# Reshaping a minibinder against a Knr4/Smi1-like protein

An arginine on one of the target's loops stood out at this binding site. In the starting model, a binder isoleucine rested against it, a glutamate paired with its charge, and a binder arginine sat close enough to risk repulsion.

The target was a Knr4/Smi1-like domain-containing protein from Methylocaldum marinum, and the binder was a helical protein of 68 residues. All structures here were computed, and all binding outcomes were predicted from those models rather than measured.

Target sequence: MTSSREELLRILLPPQSPVDVPSNDDWRLVEQKFGGVPADFRWFVDCYGSGRIDNFLFTFNPASRNPHLNLFTQVDLQLDALRELRSGRTEVVPYSLFPEPHGLLPFALTDNGDVLYWITEGSPNQWRVAINDSREPEWEEYSWTLSELLVRLLTKKARSSIFPKDFPSERPSFEPSLR

Starting binder: MEEYEALRLYRIMIKRLNIMQFSSDDNYDSFVEEFKYYFPILKEYFGEDSPEIKKLRKEFEELRKEKE

Folding the sequences together gives this model.
Amino acid sequence: MTSSREELLRILLPPQSPVDVPSNDDWRLVEQKFGGVPADFRWFVDCYGSGRIDNFLFTFNPASRNPHLNLFTQVDLQLDALRELRSGRTEVVPYSLFPEPHGLLPFALTDNGDVLYWITEGSPNQWRVAINDSREPEWEEYSWTLSELLVRLLTKKARSSIFPKDFPSERPSFEPSLR
Amino acid sequence: MEEYEALRLYRIMIKRLNIMQFSSDDNYDSFVEEFKYYFPILKEYFGEDSPEIKKLRKEFEELRKEKE
Repeated sequence: MTSSREELLRILLPPQSPVDVPSNDDWRLVEQKFGGVPADFRWFVDCYGSGRIDNFLFTFNPASRNPHLNLFTQVDLQLDALRELRSGRTEVVPYSLFPEPHGLLPFALTDNGDVLYWITEGSPNQWRVAINDSREPEWEEYSWTLSELLVRLLTKKARSSIFPKDFPSERPSFEPSLR
Repeated sequence: MEEYEALRLYRIMIKRLNIMQFSSDDNYDSFVEEFKYYFPILKEYFGEDSPEIKKLRKEFEELRKEKE
């Protein structure tokens, strides 16, 4: 277990009964469609299931039956939206889009409508994170995968200018999503 | 309001409408107030009969039913 995963378990208590924990078959489909995901993303979804991180952030889940939380549905929807933006608008999308090389692959959404993407350069555990501001055409990048990113954000060792000032709360929590 | 601003706000509202059923009651209530503020502005821009306004109205009604 990595130090960031151990630290995250202390900061963000996993639920006793996680919702929509993926099967091995669900993860095999993820590998078929995307070639894999970062190991700590799989670990996070296996441990926590679907839910809200600190009343703000939601990871997508390959096992969710809700299309608004389902990883496969949301990858298609979010990438299609970016392709429309790129093809016919004045707004610049400064990234390739999966399955193009190094393309963005979405994995999370905030309460404000910000989207978190992997920049799929290198092997899955090397993928960086890009965050797109919901209200402005701004992008931020981080060189951490999910577990390290969450530890740094939730302990205030890093701060996103995109996220609201009241994130993180003093006592971060995880709440499972009801089906 | 410019076209890109209206389209961005529309997409943000759709994304938020789709996630609010999983949000806390406080965040849901705050969103409902924000939606009520922006919806008439978007209506003026897109027009009452536009597919954008029809979708926003439908998704908002569905969200409210989920929370009753």

That arginine was the target's R135. The binder's first helix ran from there, past strand residues V115, L109 and F58, to the loop holding H68 and L69. A script chose the mutations, and each trial was compared with the incumbent, the best design so far.

## K15R

K15R was predicted to boost binding. In the binder's first helix, K15 had rested against the target's G113 and V115. Arginine kept those contacts, reached L109, and hydrogen bonded to Q78 and the G113 backbone. Its broad guanidinium group probably bridged partners that lysine's single amine could not. This design became the incumbent.

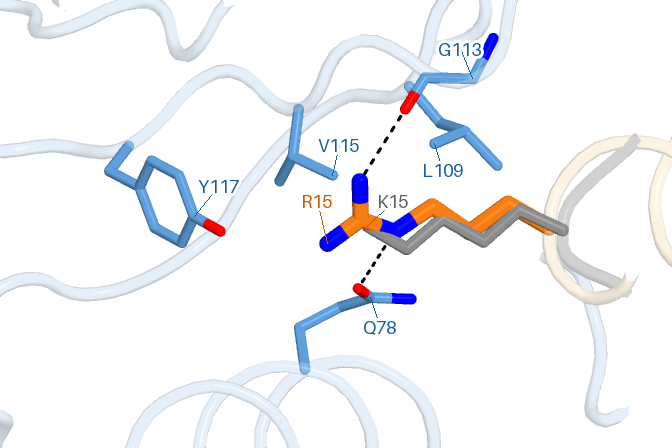
K15R beside target residues Q78, L109, G113 and V115, with the old side chain gray, the new one orange and the target's residues blue. Throughout, dashed lines are the polar contacts of just the one model drawn; the discussion ignores those that don't recur across predictions.

## Q21H

Q21H ranked far lower. The binder's Q21, in the first helix, had only grazed the target's N66 and H68, yet with histidine the complex could not be modelled reliably. Such light contacts did not explain so large a drop. Glutamine stayed.

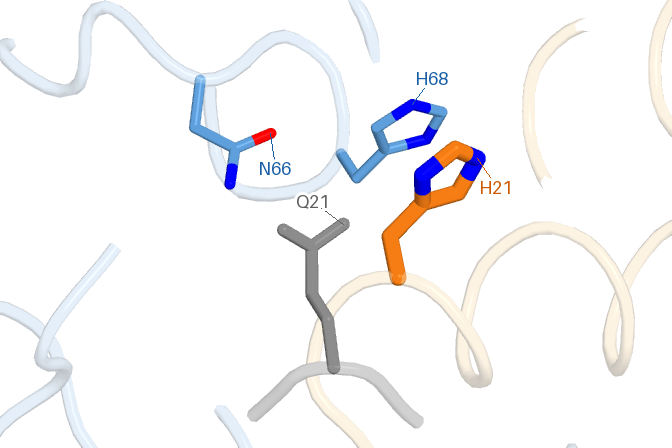
Q21H near the target's N66 and H68.

## N18T

N18T was predicted to diminish binding and was discarded. Threonine kept the asparagine's contact with the target's H68 and added a hydrogen bond to Q74, while the binder's S24 lost one to N55. Threonine branches close to the backbone, which may have suited this first-helix position poorly.

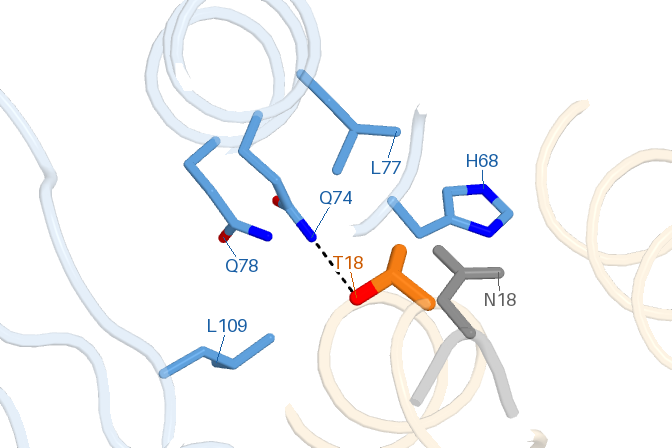
N18T with the target's H68, Q74 and Q78.

## F22Q

The design with F22Q ranked far below the incumbent. At the end of the binder's first helix, F22 had nestled among the target's F58, N66, L69 and S177, with its backbone hydrogen bonded to R52. Glutamine left no trustworthy model of the complex. A polar amide was probably a poor substitute for a ring covering this partly hydrophobic patch, and F22 remained.

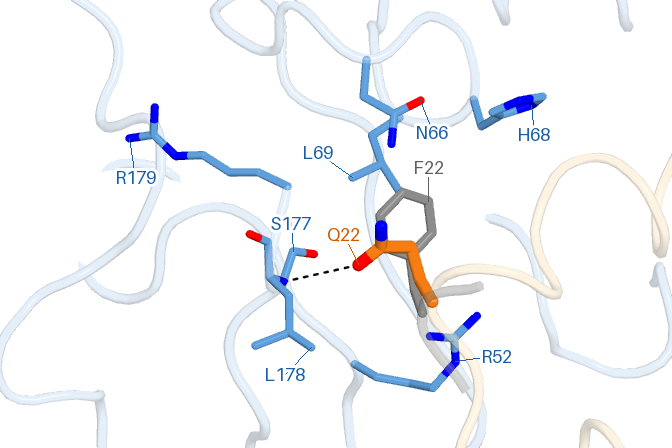
F22Q among the target's R52, N66, L69 and S177.

## I12V + I19V

Together, I12V + I19V were predicted to be harmful. Both first-helix valines kept their partners on the target: S134 and R135 for position 12, and F58, L109 and D111 for position 19. Among other shifts, the binder's R15 traded its hydrogen bond to Q78 for one to N132. Shortening I19 may have loosened the hydrophobic fit, but this trial could not separate the mutations. Neither was kept.

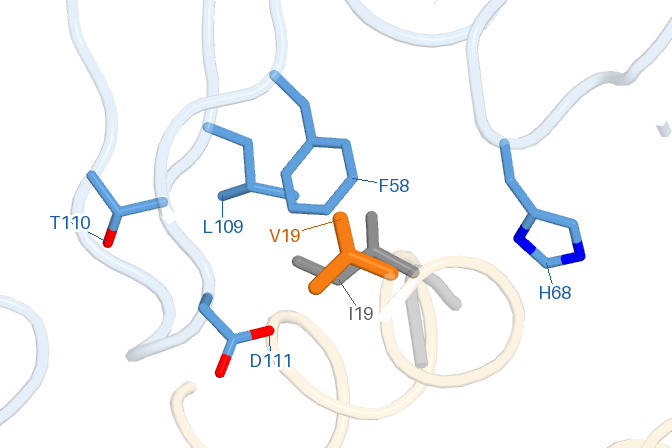
I19V against the target's F58, L109 and D111.

## I12A

I12A ranked higher and became the incumbent. Where isoleucine had pressed against the target's S134 and R135, alanine just brushed them and N112. Meanwhile the binder's L7 and R8 gained contact with the target's L85, and R8 hydrogen bonded to N132. A smaller side chain may have let the helix settle better against this loop.

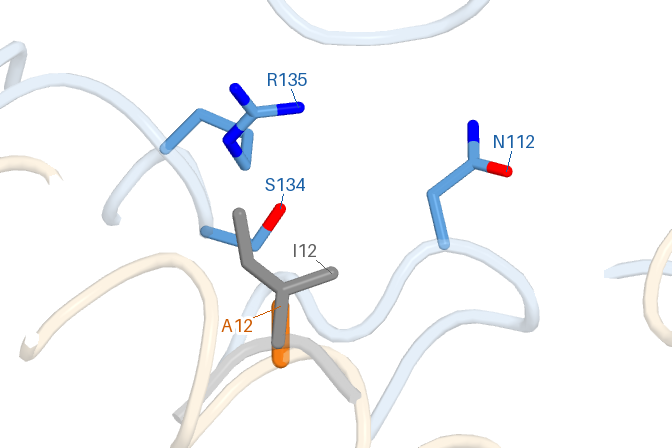
I12A facing the target's N112, S134 and R135.

## R8E

R8E was predicted to diminish binding sharply. From the first helix, the binder's R8 had formed a salt bridge with the target's E91 and hydrogen bonds to N132 and the backbones of D133, S134 and E136. It also lay against L85, R135 and E136. With glutamate, the binder's placement became uncertain. A negative group cannot donate those hydrogen bonds and was probably repelled by the acidic surroundings, so R8 stayed.

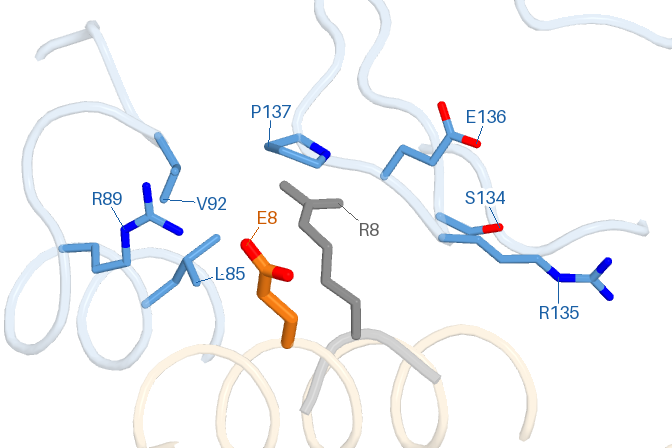
R8E beside the target's L85, S134, R135 and E136.

## N18Q

N18Q was predicted to be helpful and was carried forward. Like asparagine, glutamine leaned on the target's H68, while the binder's I19 lost its contact with D111. These contacts did not explain the gain. One inference fitted all the variants here: glutamine favors a helix more than asparagine or threonine does.

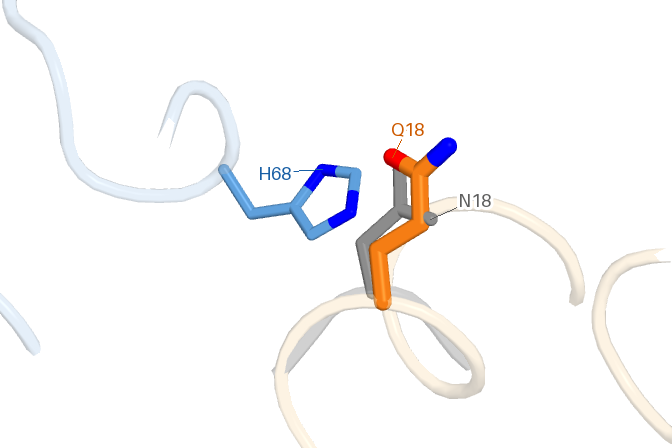
N18Q next to the target's H68.

## L7F + M20R

The pair L7F + M20R ranked far lower and was dropped. In the binder's first helix, L7 had rested on the target's L85, and M20 had skimmed D111. The mutant gave no dependable bound arrangement. The larger ring may have crowded L85, or the arginine may have disturbed the region around D111, but neither was tested alone.

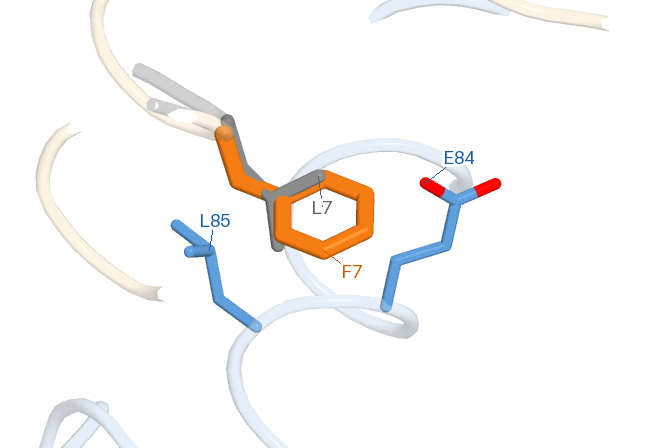
L7F near the target's E84 and L85.

## Y38K

Y38K was predicted to be very harmful. In the binder's second helix, Y38 had hydrogen bonded to the target's R135. Lysine replaced that bond with a nearby positive charge, and repulsion was a plausible cause of the decline. The binder's L9 also lost contact with R135, and Y4 with T90. Tyrosine was retained.

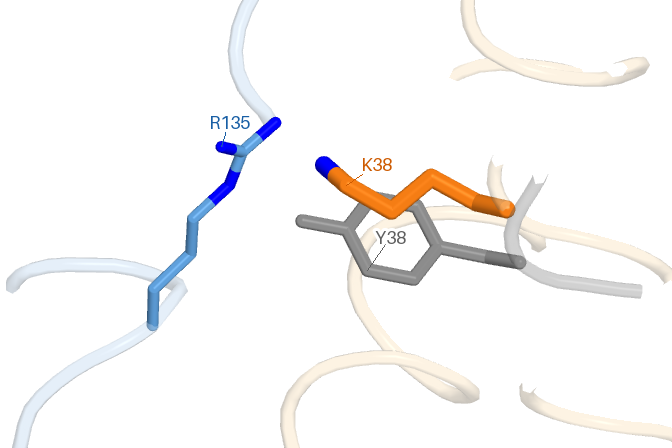
Y38K beside the target's R135.

## R8Y

With R8Y, the design ranked far lower. Tyrosine lay against the target's L85, V92 and the stretch from S134 to P137, and it kept the hydrogen bond to N132. It lost arginine's salt bridge to E91 and its bonds to the loop backbone. Taken with R8E, this suggested that the pocket favored a positive hydrogen-bond donor, which bulk could not replace. R8 stayed.

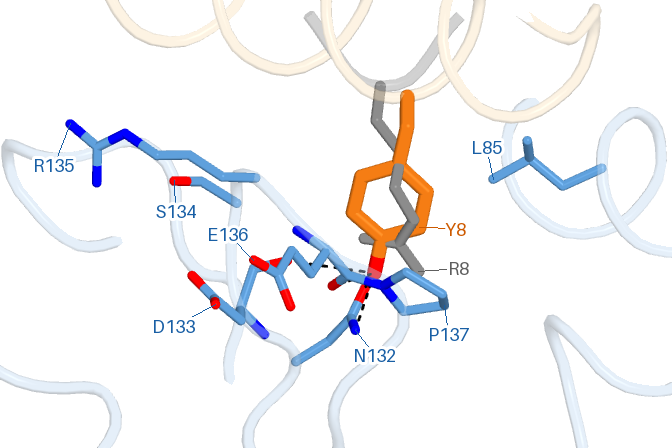
R8Y with the target's L85, N132 and the loop from D133 to P137.

## A12V

A12V was predicted to diminish binding greatly. Valine pressed on the target's S134, where the binder's alanine had only lightly met that loop. The contacts did not account for the size of the drop, but alanine had now outranked both isoleucine and valine, suggesting little room for a branched side chain. A12 remained.

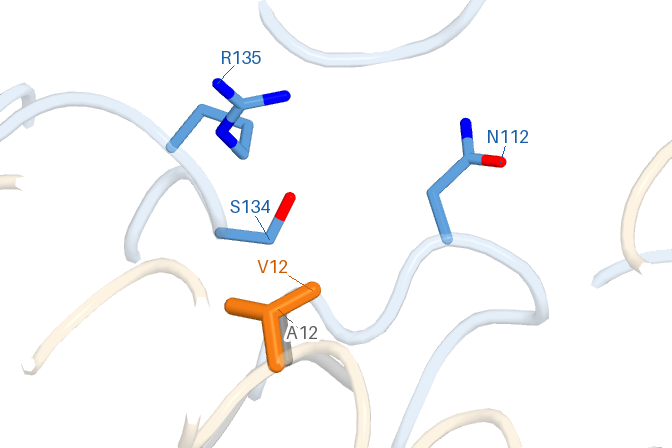
A12V facing the target's N112, S134 and R135.

## R11H + N27K

R11H + N27K ranked higher, and both mutations entered the incumbent. In the binder's first helix, H11 kept arginine's contact with the target's A81 but exchanged a salt bridge to E84 for a hydrogen bond. In the second helix, K27 kept asparagine's bond to the target's N55 backbone and turned a hydrogen bond with D111 into a salt bridge.

Among other changes, the binder's S23 lost its bond to D111 and gained a backbone bond to R52, while Y38 lost its bond to R135. Lysine seemed a natural partner for the acidic D111, but neither mutation could be credited alone.

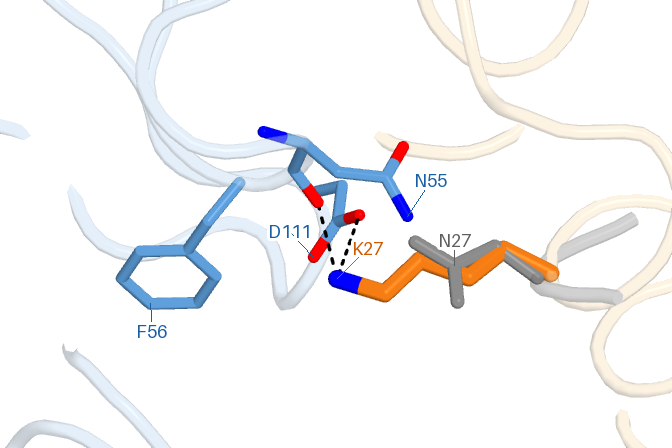
N27K with the target's N55, F56 and D111.

## E2T

E2T was predicted to be harmless but brought no gain, so the incumbent stood. Near the binder's N-terminus, neither side chain made lasting contact with the target. The binder's R8 lost its salt bridge to E91 while gaining a bond to the S134 backbone, hinting that this salt bridge alone was not decisive.

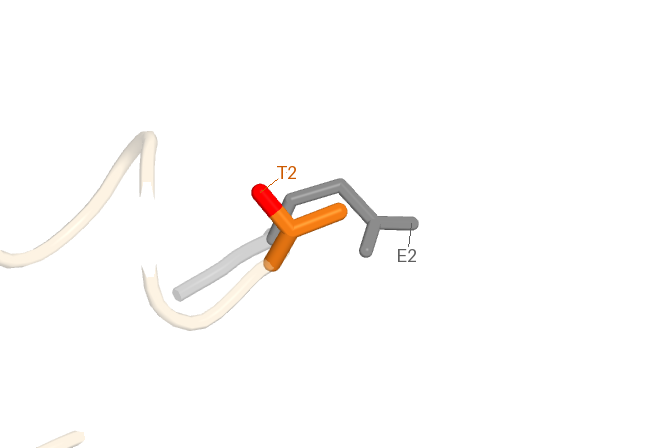
E2T, with no target residue close enough to be drawn.

## S24P

S24P ranked lower and was set aside. In the loop after the binder's first helix, S24 had hydrogen bonded to the target's N55 through both backbone and side chain. Proline, lacking a hydroxyl and a backbone NH, merely rested against N55. Losing those bonds probably mattered, although contacts also shifted far away, around the binder's L7, R8 and L9.

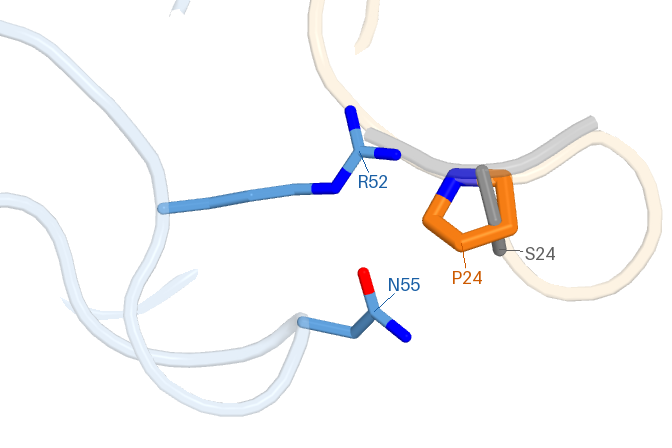
S24P near the target's R52 and N55.

## L9Y

L9Y was predicted to be harmful. Tyrosine lay against the target's R135, as leucine had from the same first-helix position. The binder's E34 gained a salt bridge to R135, but R16 brought its positive charge close to it, and R8 lost contact with L85. These mixed changes offered no clear explanation. Leucine stayed.

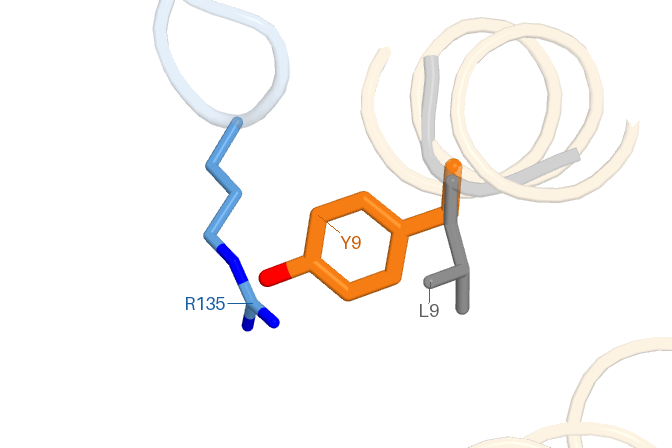
L9Y against the target's R135.

## Y4E

Y4E ranked about level with the incumbent and was not adopted. Early in the binder's first helix, Y4 had touched the target's P137 and made a backbone hydrogen bond to T90. Glutamate only grazed L85 and P137, and the binder's R8 lost its bonds to N132 and D133 while gaining contact with P137. The ring appeared dispensable at this edge.

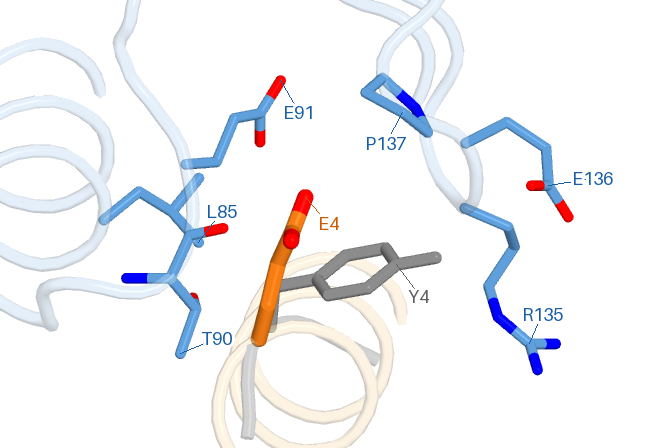
Y4E near the target's L85, T90 and P137.

## The resulting design

The best design carried R11H + I12A + K15R + N18Q + N27K. It ranked far higher than the start, and its interface was predicted with confidence.

Final binder: MEEYEALRLYHAMIRRLQIMQFSSDDKYDSFVEEFKYYFPILKEYFGEDSPEIKKLRKEFEELRKEKE

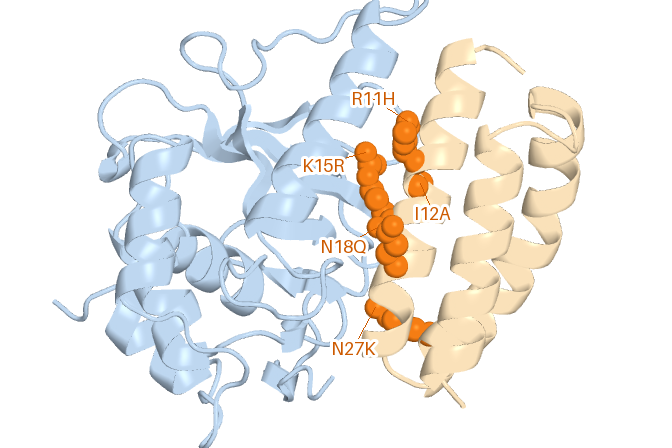
The whole final complex, with the target pale blue, the binder pale orange and the side chains that differ from the start as orange spheres.

## What this target wants

The predictions favored an interface carried mainly by the binder's first helix. They preferred arginine at position 8, among the target's E91, N132 and neighboring loop backbone, and at 15, reaching Q78 and G113. Phenylalanine at 22 covered the patch around F58 and L69, alongside I19, which was never varied alone. Position 12 did best small, and 18 as glutamine. Beyond the helix, serine at 24 suited the target's N55. Lysine at 27, facing D111, was favored together with histidine at 11.

The models argued against glutamate or tyrosine at binder position 8, branched side chains at 12 or 18, and glutamine at 22. They also disfavored tyrosine at 9, histidine at 21, proline at 24, and lysine at 38 beside the target's R135. Positions 2 and 4 tolerated the changes tried.